Q: A proline sits within a helix of our target, the anti-anti-sigma factor from Actinoplanes. How does the starting nanobody meet that surface?

Target: MASPSSPRTDSGGPARPASAAVRLRPLEITVLRHPLGVRLRGEVDLATVPRLEPVLELLLDAPGDVVVDLGGVTFLDVGGGRALARTALLLRPTGRQVHLRAASPFVCRVLFLLGWADLFVLPEPA

Starting nanobody: EVQLVESGGGVVQPGGSLRLSCVASRITVSKSVMAWYRQTPGNQRDWLATITSRGRLAYADSVKGRFTVSRDNAKNTVYLQMNSLRPEDTALYYCRDLYTEYWGQGTLVTVSS

A model of the two together, with the target as the first chain:
């Protein structure tokens, strides 16, 4: 019996590459007031960073250290890591630090492999 | 508690335009970070656009150049102007205040020939 996996008719649109069927989970961002920061849920990567950048910029304009809660983060790539690292680097001249909270072992490993872990105040090991 | 009421959805032909409204209460939109999302059946909510308290704008690639977010501080309202609508823009549209995790009912946009 022939497989009914007939070719997916590409609409010819550039917005749906073949791998786009595995759509990344939306990145949900909650802005924190006290302490100043963000809570992130989902995937932080090159595709989702554009929605995060304006919020990170807002944090630069307020005083004090910044918390980034990564407890809901299921994936982090070089684009996501770079956005966080850039924020930490921009805060450093004014003595402000980025405190990472609740990062999974996977997220911590990614930051170490990218060479950016030392830019943050990391959660204590369990 | 925050209350956000989306409206302005409807049925429109491809190439058409709609303006969605999000009226907020218990927050001040000019002091918040407001964002628009959409959701199609069986899929997660997709981010579309953000406007921050400082007026910084950001757009998803899929809507950049076609959608414009704005706000009217006197009416405590955020808008999404949608132009050059396509069938794939058919979705339930939500406004969100990023200081909270609440989701409203949304407003339905249908783009069909």
């Amino acid at each position: 019996m022939a497989s009914p996996s007939s070719p997916r008719t590409d609409s010819g649109g550039p917005a749906r590459p073949a791998s786009a069927a595995v759509r990344l989970r939306p990145l949900e961002i909650t802005v924190l007031r006290h302490p100043l920061g963000v809570r992130l849920r989902g995937e932080v990567d090159l595709a989702t960073v554009p929605r995060l950048e304006p919020v990170l910029e807002l944090l630069l304009d307020a005083p004090g250290d910044v918390v980034v809660d990564l407890g809901g983060v299921t994936f982090l790539d070089v684009g996501g890591g770079r956005a966080l690292a850039r924020t930490a680097l921009l805060l450093r001249p004014t003595g402000r630090q980025v405190h990472l909270r609740a990062a999974s072992p996977f997220v911590c490993r990614v930051l170490f492999l990218l060479g950016w872990a030392d830019l943050f105040v990391l959660p204590e090991p369990a | 508690e925050v209350q956000l009421v989306e409206s302005g959805g409807g049925v429109v032909q491809p190439g058409g335009s709609l303006r969605l409204s999000c009226v907020a209460s218990r927050i001040t939109v000019s002091k918040s970070v407001m964002a628009w999302y959409r959701q199609t059946p069986g899929n997660q909510r997709d981010w579309l656009a953000t406007i921050t308290s400082r007026g910084r704008l950001a757009y998803a690639d899929s809507v950049k150049g076609r959608f414009t977010v704005s706000r009217d501080n006197a009416k405590n309202t955020v808008y999404l102007q949608m132009n050059s609508l396509r069938p794939e823009d058919t979705a339930l549209y939500y406004c969100r205040d990023l200081y909270t995790e609440y989701w409203g009912q949304g407003t339905l946009v249908t783009v069909s020939s």

A: All structures and binding effects here come from prediction rather than laboratory measurement. Numbering is sequential along each chain, with no antibody scheme. The binder's CDR2 loop lies against the target's helical P54, E57 and D61, and its framework W47 meets target R51. CDR3 pairs with the target strand spanning I29 to V31 and reaches R33 and R39.

Q: Take T50D, S53L and R54Y in CDR2. T50 has no steady contact, S53 grazes target L58, and R54 forms a salt bridge with target D61. Is this mutant predicted to bind more or less avidly?

A: Far less avidly, with no reliable pose. Losing the salt bridge may contribute, but the three effects cannot be separated.

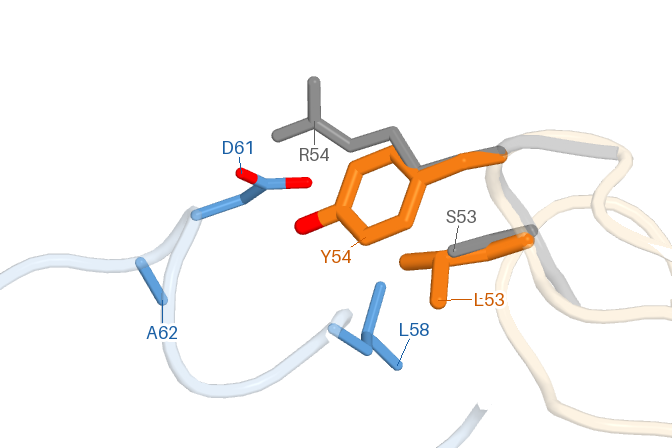
R54Y and S53L on the earlier pose near target L58 and D61, with old side chains gray, new ones orange and target residues blue. Each close-up shows one of several predicted models, with close polar atoms joined by dashes; some don't hold up in repeat predictions, and the text doesn't count them.

Q: Y99 in CDR3 rests against target V31 and R33. What does Y99V do to the interaction?

A: It loosens the predicted interaction. Valine keeps both contacts, but the binder shifts. Despite new contacts elsewhere, its R96 loses hydrogen bonds to target I29 and T30, which may explain the drop.

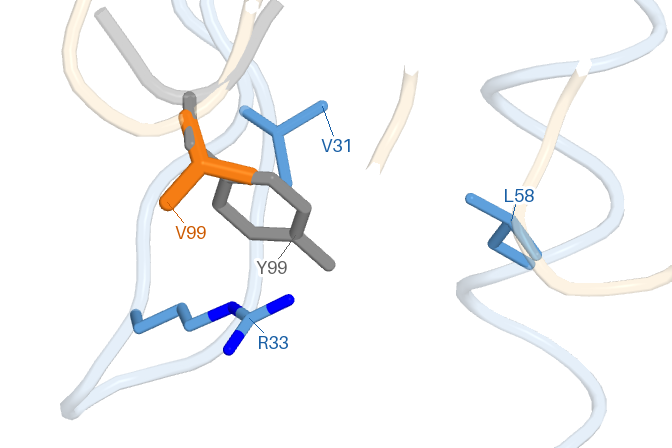
Y99V beside target V31 and R33.

Q: L98 in CDR3 makes a backbone hydrogen bond with target V31. True or false: L98Y with T50W and S53L would outperform the working design, our best so far.

A: False, it is predicted to underperform badly, and no convincing complex forms. Three larger side chains may crowd the interface.

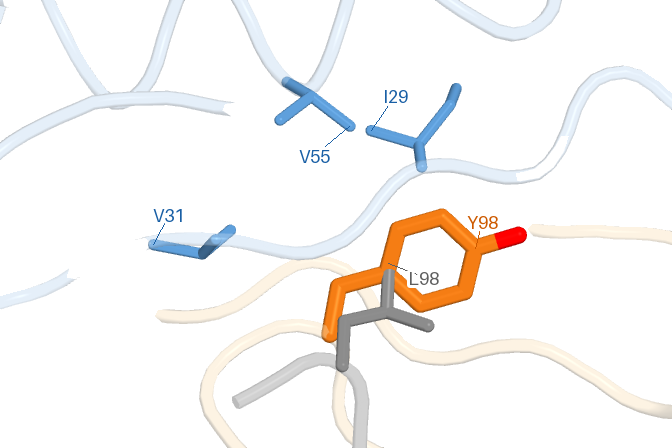
L98Y near target I29, V31 and V55.

Q: Should T50K alone be avoided, given that T50 has no steady partner?

A: Yes, predicted binding drops sharply and the pose becomes uncertain. A long, charged side chain may fit poorly so near the target helix.

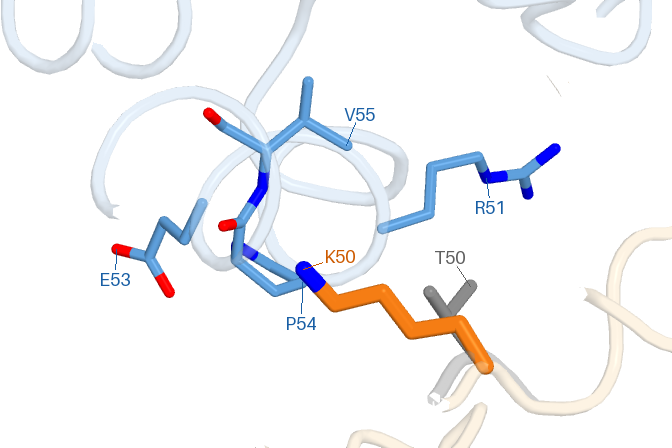
T50K on the earlier pose, near target R51, P54 and V55.

Q: E101 in CDR3 forms a salt bridge with target R39. Does E101M bind more or less avidly?

A: Far less avidly, by prediction, with no dependable placement. Methionine has neither glutamate's charge nor its ready hydrogen bonding, which this polar patch probably needs.

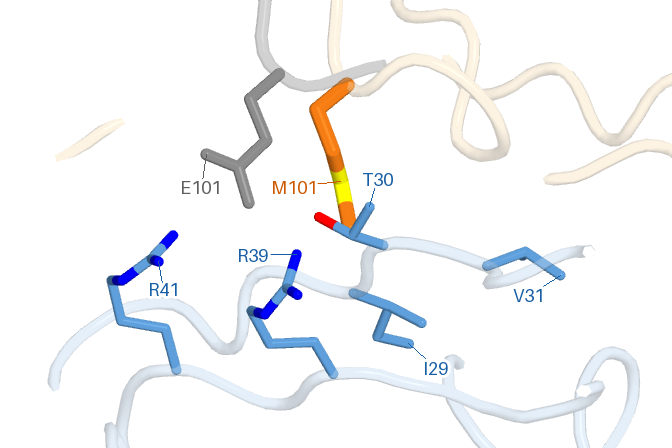
E101M on the earlier pose, near target T30, R39 and R41.

Q: T52 in CDR2 leans on target P54. Say what T52E does.

A: It greatly weakens the modelled interaction, leaving no settled pose. Glutamate may spoil a snug fit while bringing negative charge near target E57.

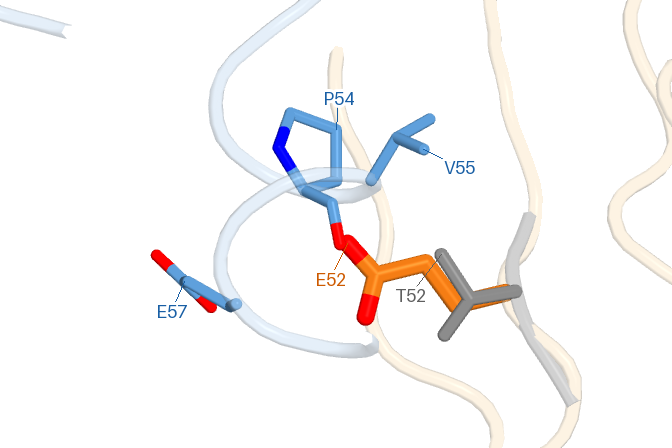
T52E on the earlier pose, near target P54 and E57.

Q: True or false: S53Y, replacing the serine that grazes target L58, would beat the working design.

A: True, it is predicted to bind better, and S53Y is carried forward. The tyrosine lies against target L58, as binder R54 now does. The ring probably covers hydrophobic surface that serine could hardly reach.

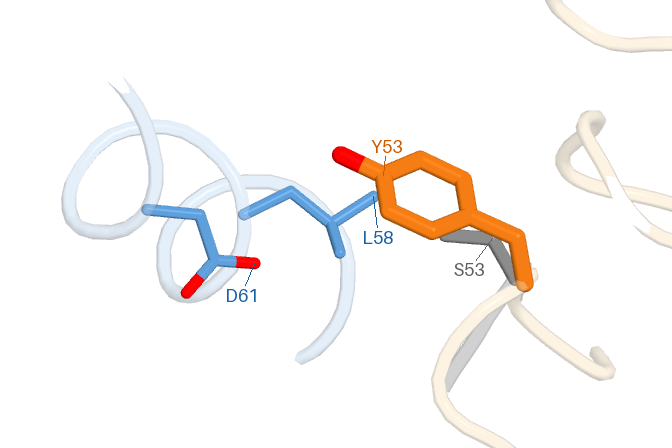
S53Y beside target L58 and D61.

Q: K31 in CDR1 brushes target R33, R54 contacts target L58 and D61, and Y99 meets target V31 and R33. Should combining K31Y, R54Y and Y99F be avoided?

A: Yes, computed binding falls steeply, without a credible pose. Both mutants containing R54Y fare badly, but neither isolates it.

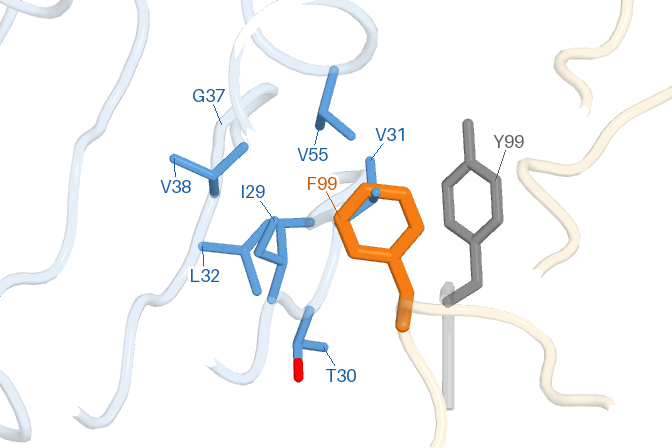
Y99F on the earlier pose, near target T30, V31 and L32.

Q: S32 in CDR1 has no stable target contact. Does S32T bind more or less avidly?

A: Less avidly, the prediction says. Threonine makes no stable contact either, so the contacts do not explain this.

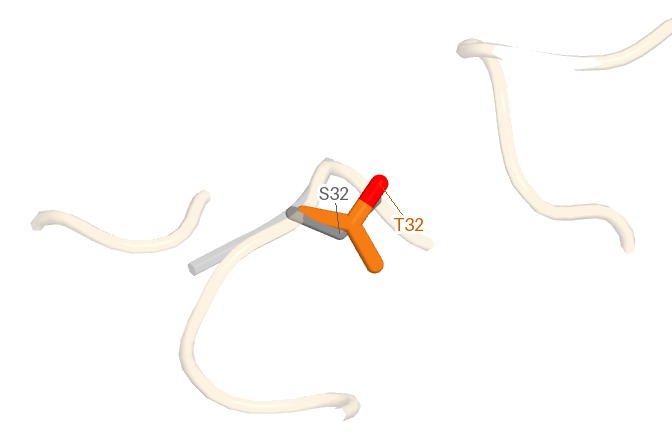
S32T, with no target residue close enough to draw.

Q: Y53 covers target L58, Y99 meets target V31 and R33, and E101 bonds with target T30 and R39. What do Y53F, Y99P and E101Q do together?

A: They loosen the predicted interaction severely, and no clear pose emerges. Proline may distort CDR3 and glutamine removes a charge, but the blame cannot be assigned.

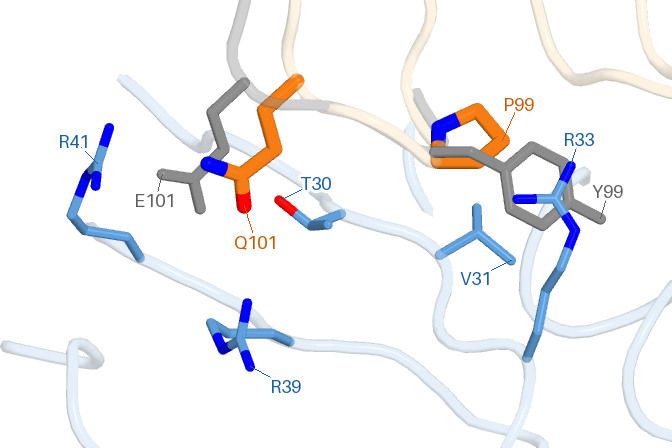
Y99P and E101Q on the earlier pose, near target T30, V31, R33 and R39.

Q: Consider R54T, L57I and Y99V. R54 touches target L58 and pairs with D61, L57 in CDR2 has no steady partner, and Y99 still meets target V31 and R33. True or false: this mutant would outperform the working design.

A: True, it is expected to, and all three mutations are kept. T54 retains target L58 without the salt bridge, V99 retains both partners, and I57 still has none. The pose shifts: binder K31 gains a backbone hydrogen bond to target R33, binder V33 meets target V31, and binder A58 meets target P54. These gains may outweigh the contacts lost by binder R56 and R96. Y99V alone hurt the starting design, so its effect seems to depend on context.

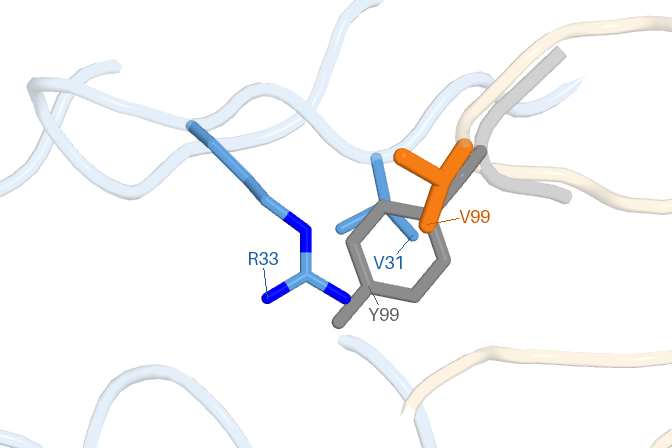
Y99V against target V31 and R33.

Q: E101 now touches target T30 and hydrogen-bonds to it. Should E101A be avoided?

A: Yes, predicted binding drops heavily. Alanine scarcely reaches target T30, and the binder moves. Glutamate's reach and hydrogen bonding apparently matter even without a salt bridge.

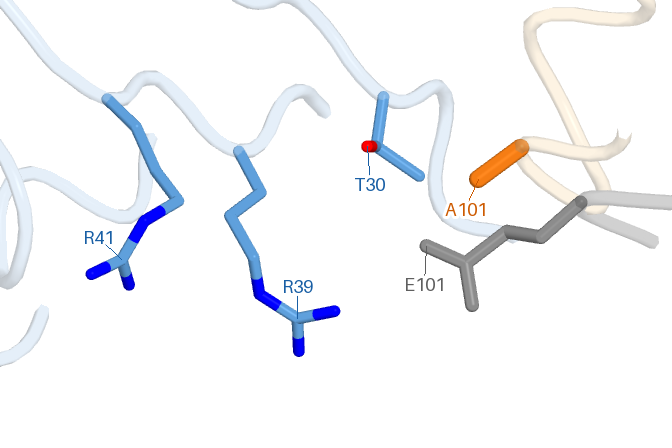
E101A near target T30, R39 and R41.

Q: R56 in CDR2 forms salt bridges with target E57 and D61. Does R56K bind more or less avidly?

A: About equally, as modelled, so R56 stays. The pose shifts and lysine keeps only the bridge to target E57, suggesting that either positive side chain can serve.

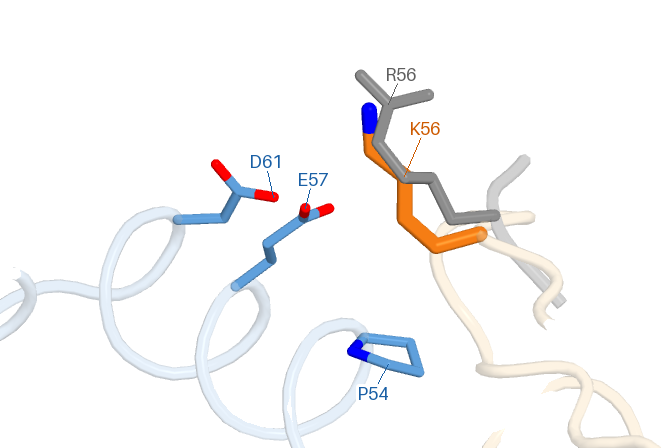
R56K near target P54, E57 and D61.

Q: A58 in CDR2 sits against target P54. Say what A58G does.

A: It tightens the predicted interaction and joins the working design. Glycine only skims target P54, but the binder resettles: W47 gains target P50, and T54 hydrogen-bonds to target D61. Meanwhile T52 leaves target P54, and R56 loses its bridge to target E57. Removing the methyl group may let CDR2 seat better along the helix.

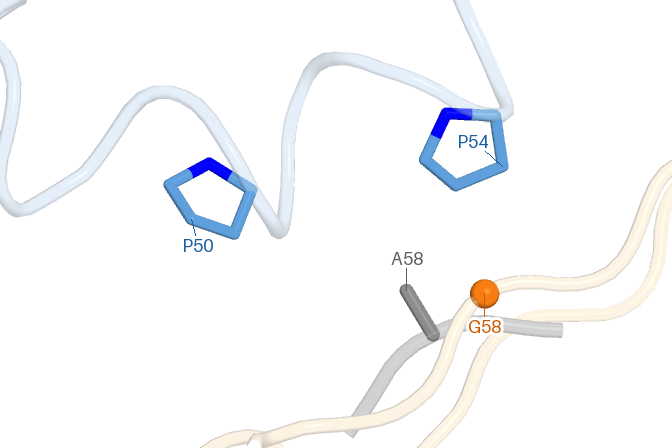
A58G beside target P50 and P54.

Q: S32 now brushes target R33, T54 contacts target L58 and D61, and L98 pairs with the backbone of target V31. True or false: S32Y, T54V and L98R together would do better.

A: False, predicted binding is far worse, with no trustworthy pose. Valine lacks the hydroxyl that probably bonds to target D61, though either larger replacement could also be responsible.

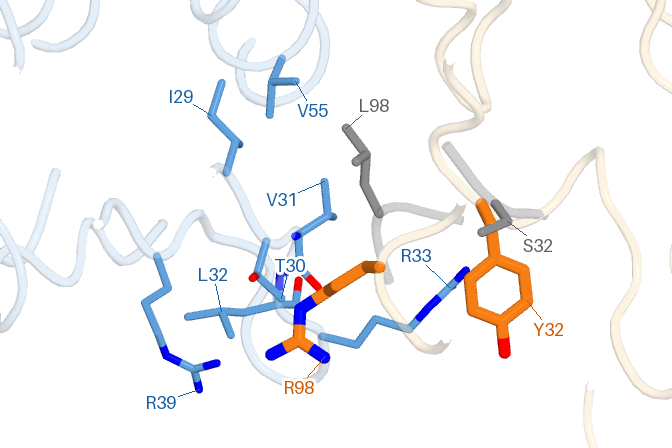
L98R and S32Y on the earlier pose, near target V31, R33 and R39.

Q: Binder V33 in CDR1 nestles against target V31. Should V33I be avoided?

A: Yes, expected binding falls sharply, and the binder finds no definite position. The space may be too tight for even one more carbon.

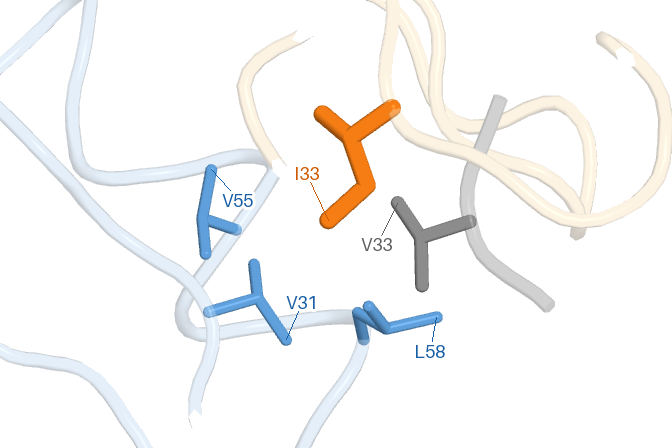
V33I near target V31, V55 and L58.

Q: Which design comes out best?

A: The one carrying S53Y, R54T, L57I, A58G and Y99V. It is predicted to bind far better than the start, with a confidently modelled interface.

Its sequence: EVQLVESGGGVVQPGGSLRLSCVASRITVSKSVMAWYRQTPGNQRDWLATITYTGRIGYADSVKGRFTVSRDNAKNTVYLQMNSLRPEDTALYYCRDLVTEYWGQGTLVTVSS

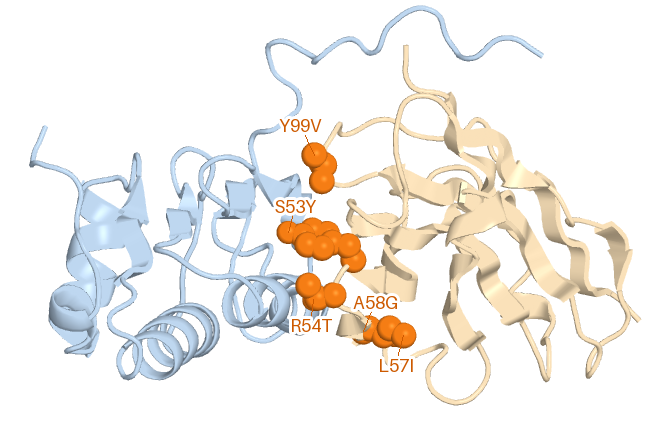
The whole final complex, with the target pale blue, the binder pale orange and the changed side chains as orange spheres.

Q: What does this target want from a binder?

A: Along the target helix, the predictions favor an aromatic Y53 over target L58, a positive side chain at binder position 56 near target E57 and D61, and tiny G58 beside target P54. Compact threonines at binder positions 50, 52 and 54 line that helix, while W47 covers target P50 and R51.

Along the strand, they favor L98's backbone bond to target V31, with binder V33 and V99 against that same residue. They also favor keeping E101, which ends up hydrogen-bonded to target T30 and paired with target R41.

They disfavor T50K, T52E, the slight enlargements S32T and V33I, and nonpolar replacements for E101. Added bulk helps only as tyrosine at binder position 53, where hydrophobic target surface lies within reach.